# Substitutions in a minibinder against a LysR family regulator

The target is a LysR family transcriptional regulator from Betaproteobacteria.

Target sequence: MELSSLRLFTAVAEQGGVTRAAQALHCVQSNVSARLRQLEDELGTALFHRDRRQMIMTPAGRELLGYARRLTALADEAREAVRGAAPSGQLRLGSMETTAAIRLPLPLADYHRRYPAVHLSLETGPTRTLIDQVCDYRLDAAFIAGPVSDPQLDGCRLWREELVLVTEAGHAPVGQAADLPAPTLLAFRAGCAYRERLEHWCRTEGVFPASILEFGSFQAILGCAAAGMGIALLPKTVVDAQRDMHLPLALHRLPSAVADAETWLVWRRDRAPRALLALVELLGFSPSADQHAARDAAAPC

Starting minibinder: SRSRRLQEEFDREKRELKEEYFRELRRLFREYQREARRSSGSGGEARRRRRRLEEEAEELFEEFEEEFNELKAEFQEKLRRNS

Co-folded model of the target and the binder:
Amino acid sequence: MELSSLRLFTAVAEQGGVTRAAQALHCVQSNVSARLRQLEDELGTALFHRDRRQMIMTPAGRELLGYARRLTALADEAREAVRGAAPSGQLRLGSMETTAAIRLPLPLADYHRRYPAVHLSLETGPTRTLIDQVCDYRLDAAFIAGPVSDPQLDGCRLWREELVLVTEAGHAPVGQAADLPAPTLLAFRAGCAYRERLEHWCRTEGVFPASILEFGSFQAILGCAAAGMGIALLPKTVVDAQRDMHLPLALHRLPSAVADAETWLVWRRDRAPRALLALVELLGFSPSADQHAARDAAAPC
Amino acid sequence: SRSRRLQEEFDREKRELKEEYFRELRRLFREYQREARRSSGSGGEARRRRRRLEEEAEELFEEFEEEFNELKAEFQEKLRRNS
């Protein structure tokens, strides 16, 4: 079983079919099909089957995909370790939405200037999705709300945020969730960190939201809050960044158990590529035996 | 000065654009609330109304952002010509 066969199989799985995989691999479809069949013959099992008009991964295919990602990632890491070369290749990052918008633009621009041979990618999403992608070698690291205690992960604390509850102007003061009978929540997708924190806070105080509205940007969330559509939990720095809009908002300070949030960078304990270590160093932290220790980045924070 | 007049015009236009965006959001939300009160409360209908509200609110923001970027670019061009 060759690494090139595993990379081809992964491309078919991730692209959703042989045609798109062939395009991504810059080869003809018949070559991809033949090599996929050869891999299936070698393993003695089908990795895909057709259901109606689509290729669907079998249980064996799903099992192999996990191993294929691990094996190819380890091979890439070994090659880097032997060469001792400057960072290159892909650095696949995940992040919370607000961190990506407020905290990351300057450090990542600096990273790109220092390491132009590294191709950065950044996606945002729910906390569980980001963690799963790191664990499955689909992301090299993720910026998430911490602290993190997963035994597969290492990490360092980067930033502290004060979260505030955001409402329309003139809303009665809010100090506890009981002050909000049946609120409408304005949030990112289900599973995003501050949404989960807001939902947890409501639940632990016996408050059940009337509904939750999902948005793709914190700017839309703030506009909708100002329009009286609901309430949101966001870092104060995010709200302050929108001060020029002069939206009629009220900010409510919450107890430290809810308001005090930490942002961590997390990665797999068994995978520390040079590109990732360079990012950790740029953010003002040294990889060490005590990797859960953190300090502020070199930029003013 | 001419630079001060350009800045005041930009600030006024920016404020008017923001007020229009906010006004449209309030109108959208009031319509949503009105529709929700008239409906029989089918779970599928409620979910469709919520998703429509979410999509339309995002579209209003995207339109606002596009218009704001155009206004900012026009202002920067006018400043460049005035220098």

All structures and binding changes described here are computed predictions, not laboratory measurements.

## Trial 1: p.Arg26Glu/p.Phe61Leu

With p.Arg26Glu/p.Phe61Leu in place, predicted binding is far weaker than for the parent, the best design so far and here the starting one. In the parent, Arg26 of the binder's first helix rests on target Ala227, while Phe61 of the second helix covers target Gln219 and Ala220. The variant has no reliable binding pose. Either the charge reversal or the loss of the ring could be responsible.

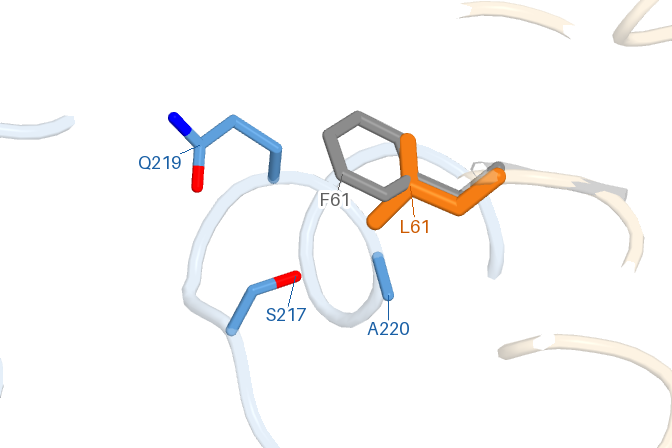
p.Phe61Leu, laid onto the parent's pose near target Ser217, Gln219 and Ala220, with the old side chain gray, the new one orange and target residues blue. Only one of the repeated predictions is pictured each time, with dashes for its possible hydrogen bonds; some don't hold up in repeat predictions, and the text doesn't count them.

## Trial 2: p.Leu25Lys

Compared with the parent, p.Leu25Lys is computed to be much worse. Leu25, in the binder's first helix, lies against Gly223 and Cys224 of a target helix, and with lysine the complex cannot be placed with confidence. These small residues probably need a nonpolar cover and offer little to compensate a buried charge.

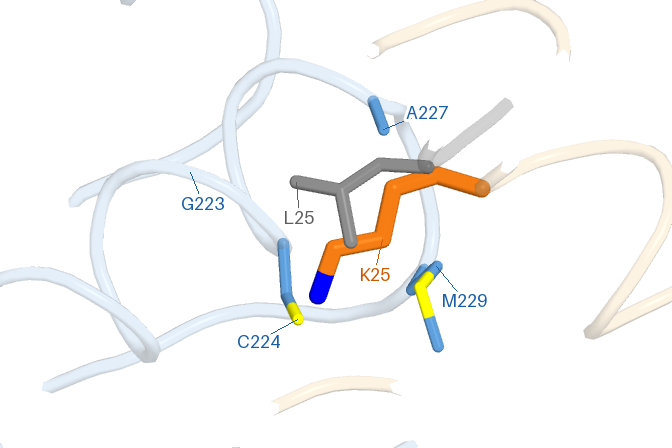
p.Leu25Lys beside target Gly223, Cys224, Ala227 and Met229.

## Trial 3: p.Lys18Ile

The modelled interface after p.Lys18Ile is plausibly more stable than the parent's. Lys18, in the first helix, donates a hydrogen bond to the backbone of target Asp244 and touches target Met245. Isoleucine gives up the bond but keeps the methionine contact, which may suit a compact hydrocarbon better than a flexible, charged chain. This variant becomes the parent.

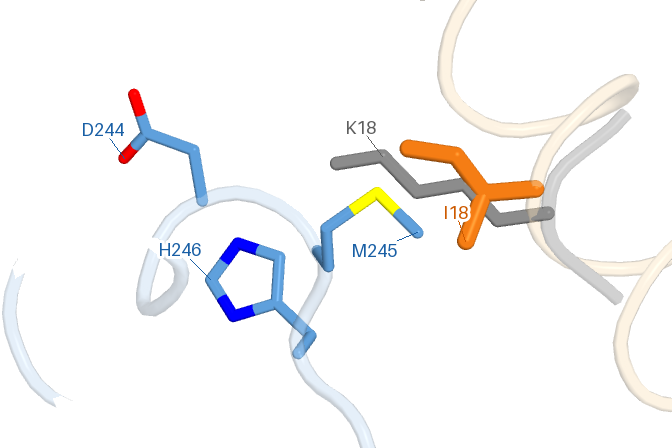
p.Lys18Ile beside target Asp244, Met245 and His246.

## Trial 4: p.Glu54Asp

Predicted binding by the p.Glu54Asp variant trails that of the parent by a wide margin. Glu54, in the second helix, lies along Leu213 and Glu214 of a target strand and hydrogen-bonds to the Glu214 backbone. Aspartate yields no dependable pose. It keeps the charge but is a methylene shorter, which suggests that reach matters here.

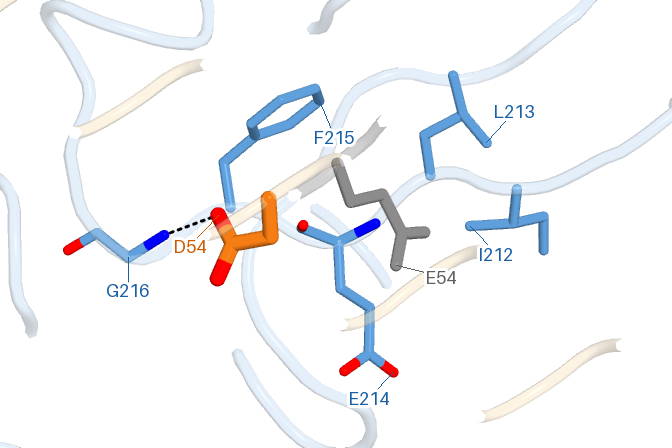
p.Glu54Asp beside target Ile212, Leu213, Glu214, Phe215 and Gly216.

## Trial 5: p.Phe29Glu/p.Glu58Trp

The pair p.Phe29Glu/p.Glu58Trp sends expected binding sharply down from the parent's level. Phe29, in the first helix, covers Gly228 and Met229 of a target loop. Glu58, in the second, touches target Phe215 and hydrogen-bonds to the backbone of target Gly216. No convincing complex emerges once a charge replaces the ring and a bulky indole replaces the carboxylate. Both changes could do harm, and their effects cannot be separated.

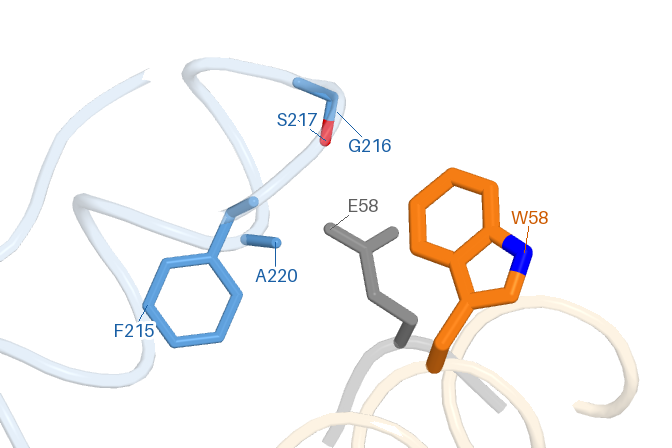
p.Glu58Trp, laid onto the parent's pose near target Phe215, Gly216, Ser217 and Ala220.

## Trial 6: p.Leu25Asp

Against the parent, the p.Leu25Asp variant loses heavily on predicted affinity. In this parent, Leu25 contacts target Gly223 and Met229, whereas aspartate leaves the binding pose uncertain. Charges of both signs have now fared badly here, so the likely problem is stripping water from a charged group against a nonpolar surface.

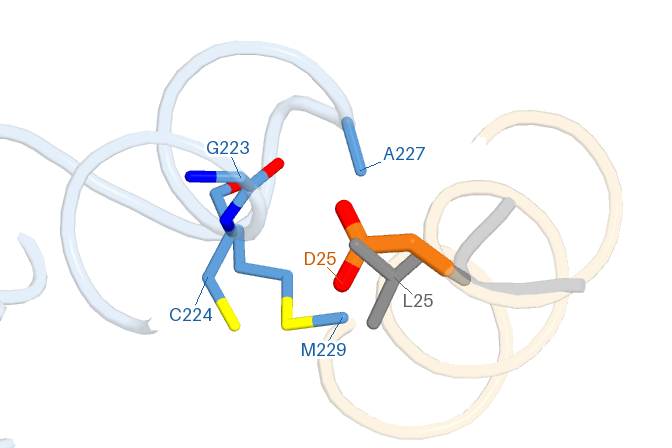
p.Leu25Asp, laid onto the parent's pose near target Gly223, Cys224, Ala227 and Met229.

## Trial 7: p.Glu54Tyr

With p.Glu54Tyr, modelled binding is much weaker than the parent's. The glutamate's fit along target Leu213 and its bond to the target Glu214 backbone give way to an unresolved pose. Taken with the aspartate result, this suggests that the strand needs a hydrogen-bond acceptor at the right distance, which neither a shorter acid nor a rigid phenol supplies.

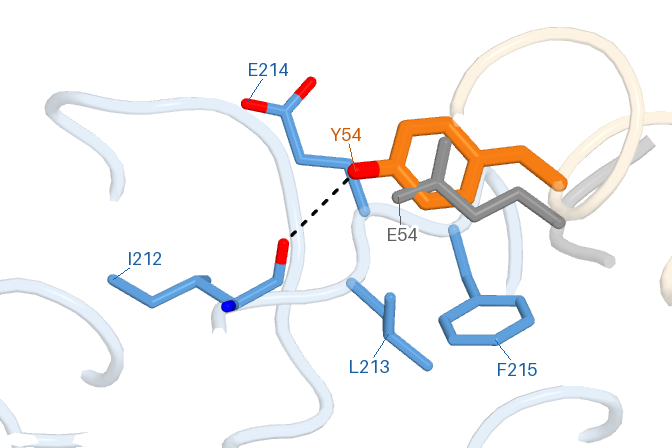
p.Glu54Tyr beside target Ile212, Leu213, Glu214 and Phe215.

## Trial 8: p.Phe61Thr

The calculation rates p.Phe61Thr above the parent. Phe61 now touches only target Gln219, while the smaller threonine meets both Gln219 and Ala220. Elsewhere, binder Tyr21 gains contact with target Gly223, binder Glu58 a hydrogen bond to target Ser217, and binder Glu65 contact with target Gln219. Removing the ring may let the binder settle closer. The ring is evidently dispensable, which casts suspicion on p.Arg26Glu in trial 1 without clearing leucine at 61. Thr61 is carried forward.

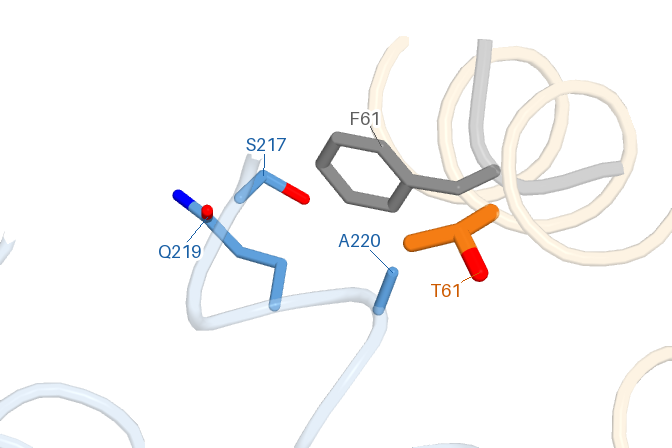
p.Phe61Thr beside target Ser217, Gln219 and Ala220.

## Trial 9: p.Leu25Met

After p.Leu25Met, the computed interface is plausibly as stable as before. Leucine touches target Gly223, Ala227 and Met229, while methionine touches Gly223 and Cys224. Gains and losses elsewhere seem to balance, with target Leu247, for example, passing from binder Phe22 to binder Tyr21. Nonpolar character appears more important here than exact shape. The parent keeps Leu25.

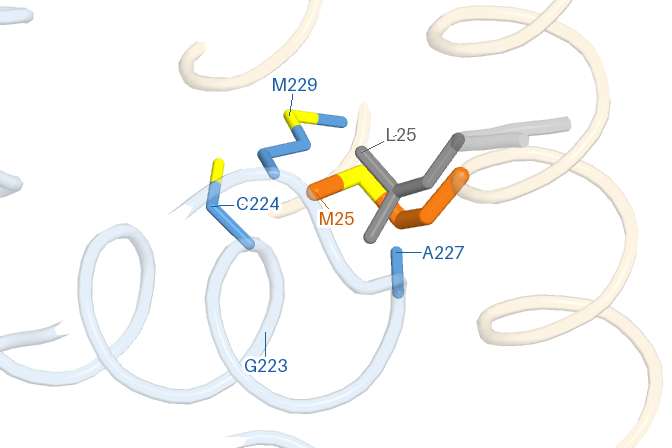
p.Leu25Met beside target Gly223, Cys224, Ala227 and Met229.

## Trial 10: p.Phe68Trp

Predicted binding by the p.Phe68Trp variant resembles that of the parent. From the second helix, either ring rests on target Met245. The larger indole finds no new partner, which may be why it brings no advantage. Phe68 stays.

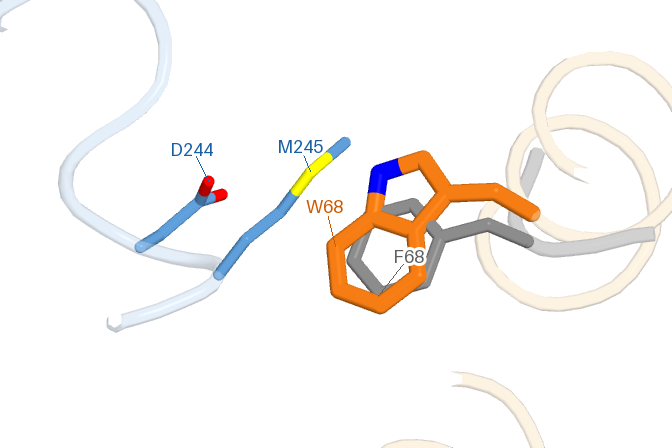
p.Phe68Trp beside target Asp244 and Met245.

## Trial 11: p.Leu53Tyr

Introducing p.Leu53Tyr drives expected binding far below the parent's. Leu53, in the second helix, contacts target Leu213 and Met229, and tyrosine does the same, so the contacts do not explain the drop. Crowding, or a hydroxyl in nonpolar surroundings, is a possible cause.

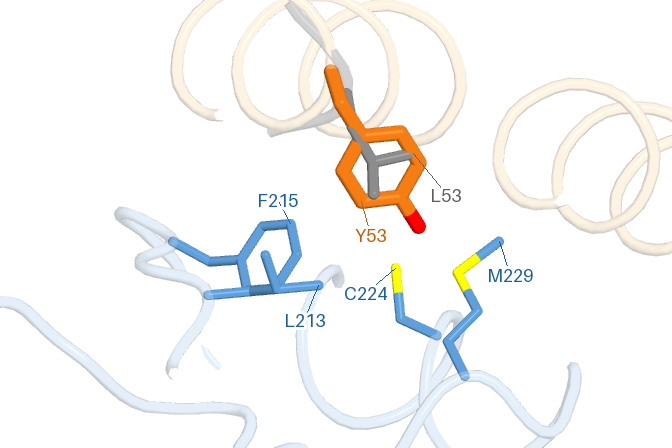
p.Leu53Tyr beside target Leu213, Phe215, Cys224 and Met229.

## Trial 12: p.Leu53Val/p.Glu58Leu

The p.Leu53Val/p.Glu58Leu variant loses to the parent on predicted affinity. The shorter valine keeps target Leu213 but no longer reaches Met229, which binder Leu25 also loses. Leu58 cannot make the glutamate's hydrogen bonds to target Gly216 and Ser217, and only grazes Ser217 and Ala220. New contacts from binder Phe22 and Leu25 to the target helix apparently do not compensate. Either substitution could account for the decline.

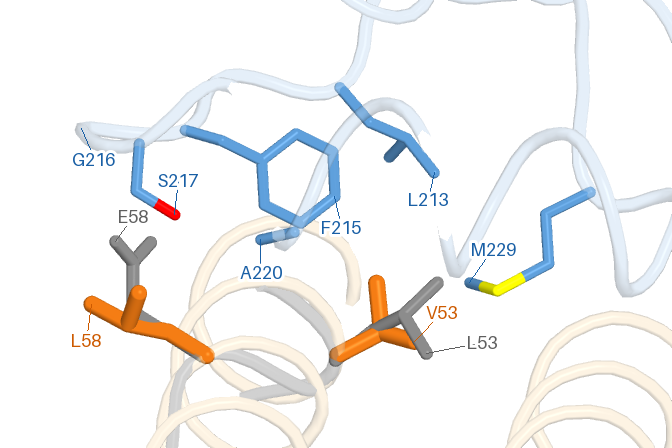
p.Leu53Val/p.Glu58Leu beside target Leu213, Phe215, Gly216, Ser217, Ala220 and Met229.

## Trial 13: p.Tyr21Asn

With p.Tyr21Asn in place, computed binding is far weaker than for the parent. Tyr21, in the first helix, lies over target Gly223, whereas asparagine makes no lasting target contact. The binder shifts, and despite some new contacts, its Arg50 and Leu53 both leave target Leu213. A broad ring probably fills the space above the glycine and helps hold the pose.

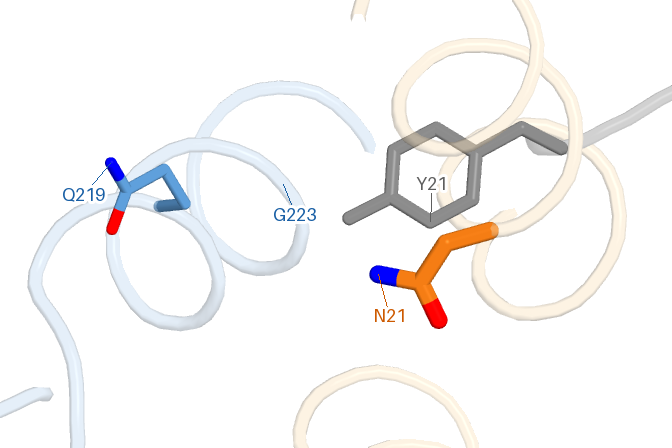
p.Tyr21Asn beside target Gln219 and Gly223.

## Trial 14: p.Phe22Leu/p.Phe29Trp

The predictions place p.Phe22Leu/p.Phe29Trp ahead of the parent. In the first helix, Phe22 touches target Gly223, Ala226, Leu247 and Pro248; leucine keeps Ala226 and Pro248 and adds Ala227. Trp29 retains target Met229 but not Gly228. Binder Lys14 gains a hydrogen bond to target His246, while binder Ile18 leaves target Met245, among other adjustments. Redistributing nonpolar bulk may improve the seating of the helix, but neither substitution can be credited alone. Both are kept.

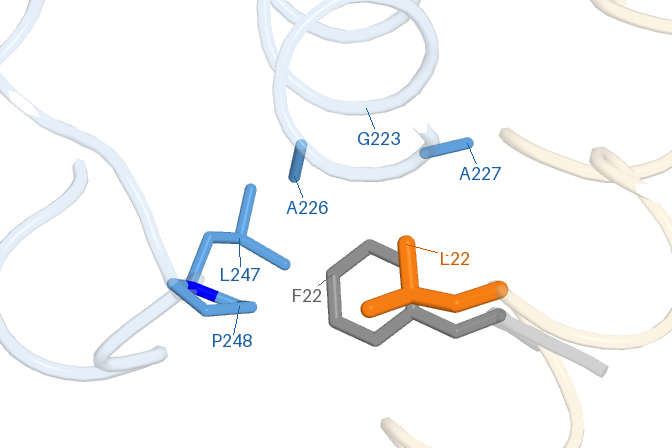
p.Phe22Leu beside target Gly223, Ala226, Ala227, Leu247 and Pro248.

## The resulting design

The best design overall carries p.Lys18Ile/p.Phe22Leu/p.Phe29Trp/p.Phe61Thr. Its interface is modelled with confidence, and its predicted binding is far better than that of the starting design.

Final minibinder: SRSRRLQEEFDREKRELIEEYLRELRRLWREYQREARRSSGSGGEARRRRRRLEEEAEELTEEFEEEFNELKAEFQEKLRRNS

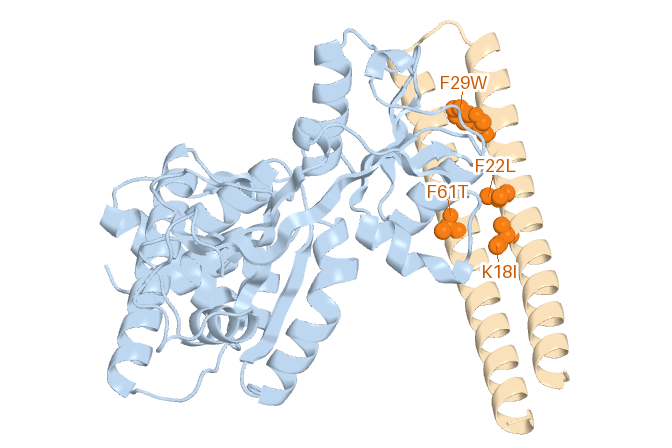
The final complex, with the target pale blue, the binder pale orange and side chains that differ from the start as orange spheres.

## What the target wants from a binder

The predictions favor a nonpolar cover over the target surface from Gly223 to Met229. On the binder, this means a ring at 21, leucine or methionine at 25, and Leu22 together with Trp29. Leu53 links target Met229 to Leu213.

Along target Glu214 to Ser217, they favor well-placed hydrogen-bond acceptors. Binder Glu54 has the clearest support, since Glu58 was replaced only alongside other changes. Threonine is preferred to phenylalanine at 61, and isoleucine to lysine at 18, although Ile18 ends up without a direct contact. Near target Asp244 to His246, binder Phe64 and Phe68 cover Met245, while binder Lys14 and Lys72 add polar contacts whose value is untested.

The predictions argue against charge at binder position 25, asparagine at 21, tyrosine at 53, and either a shorter acid or a phenol at 54.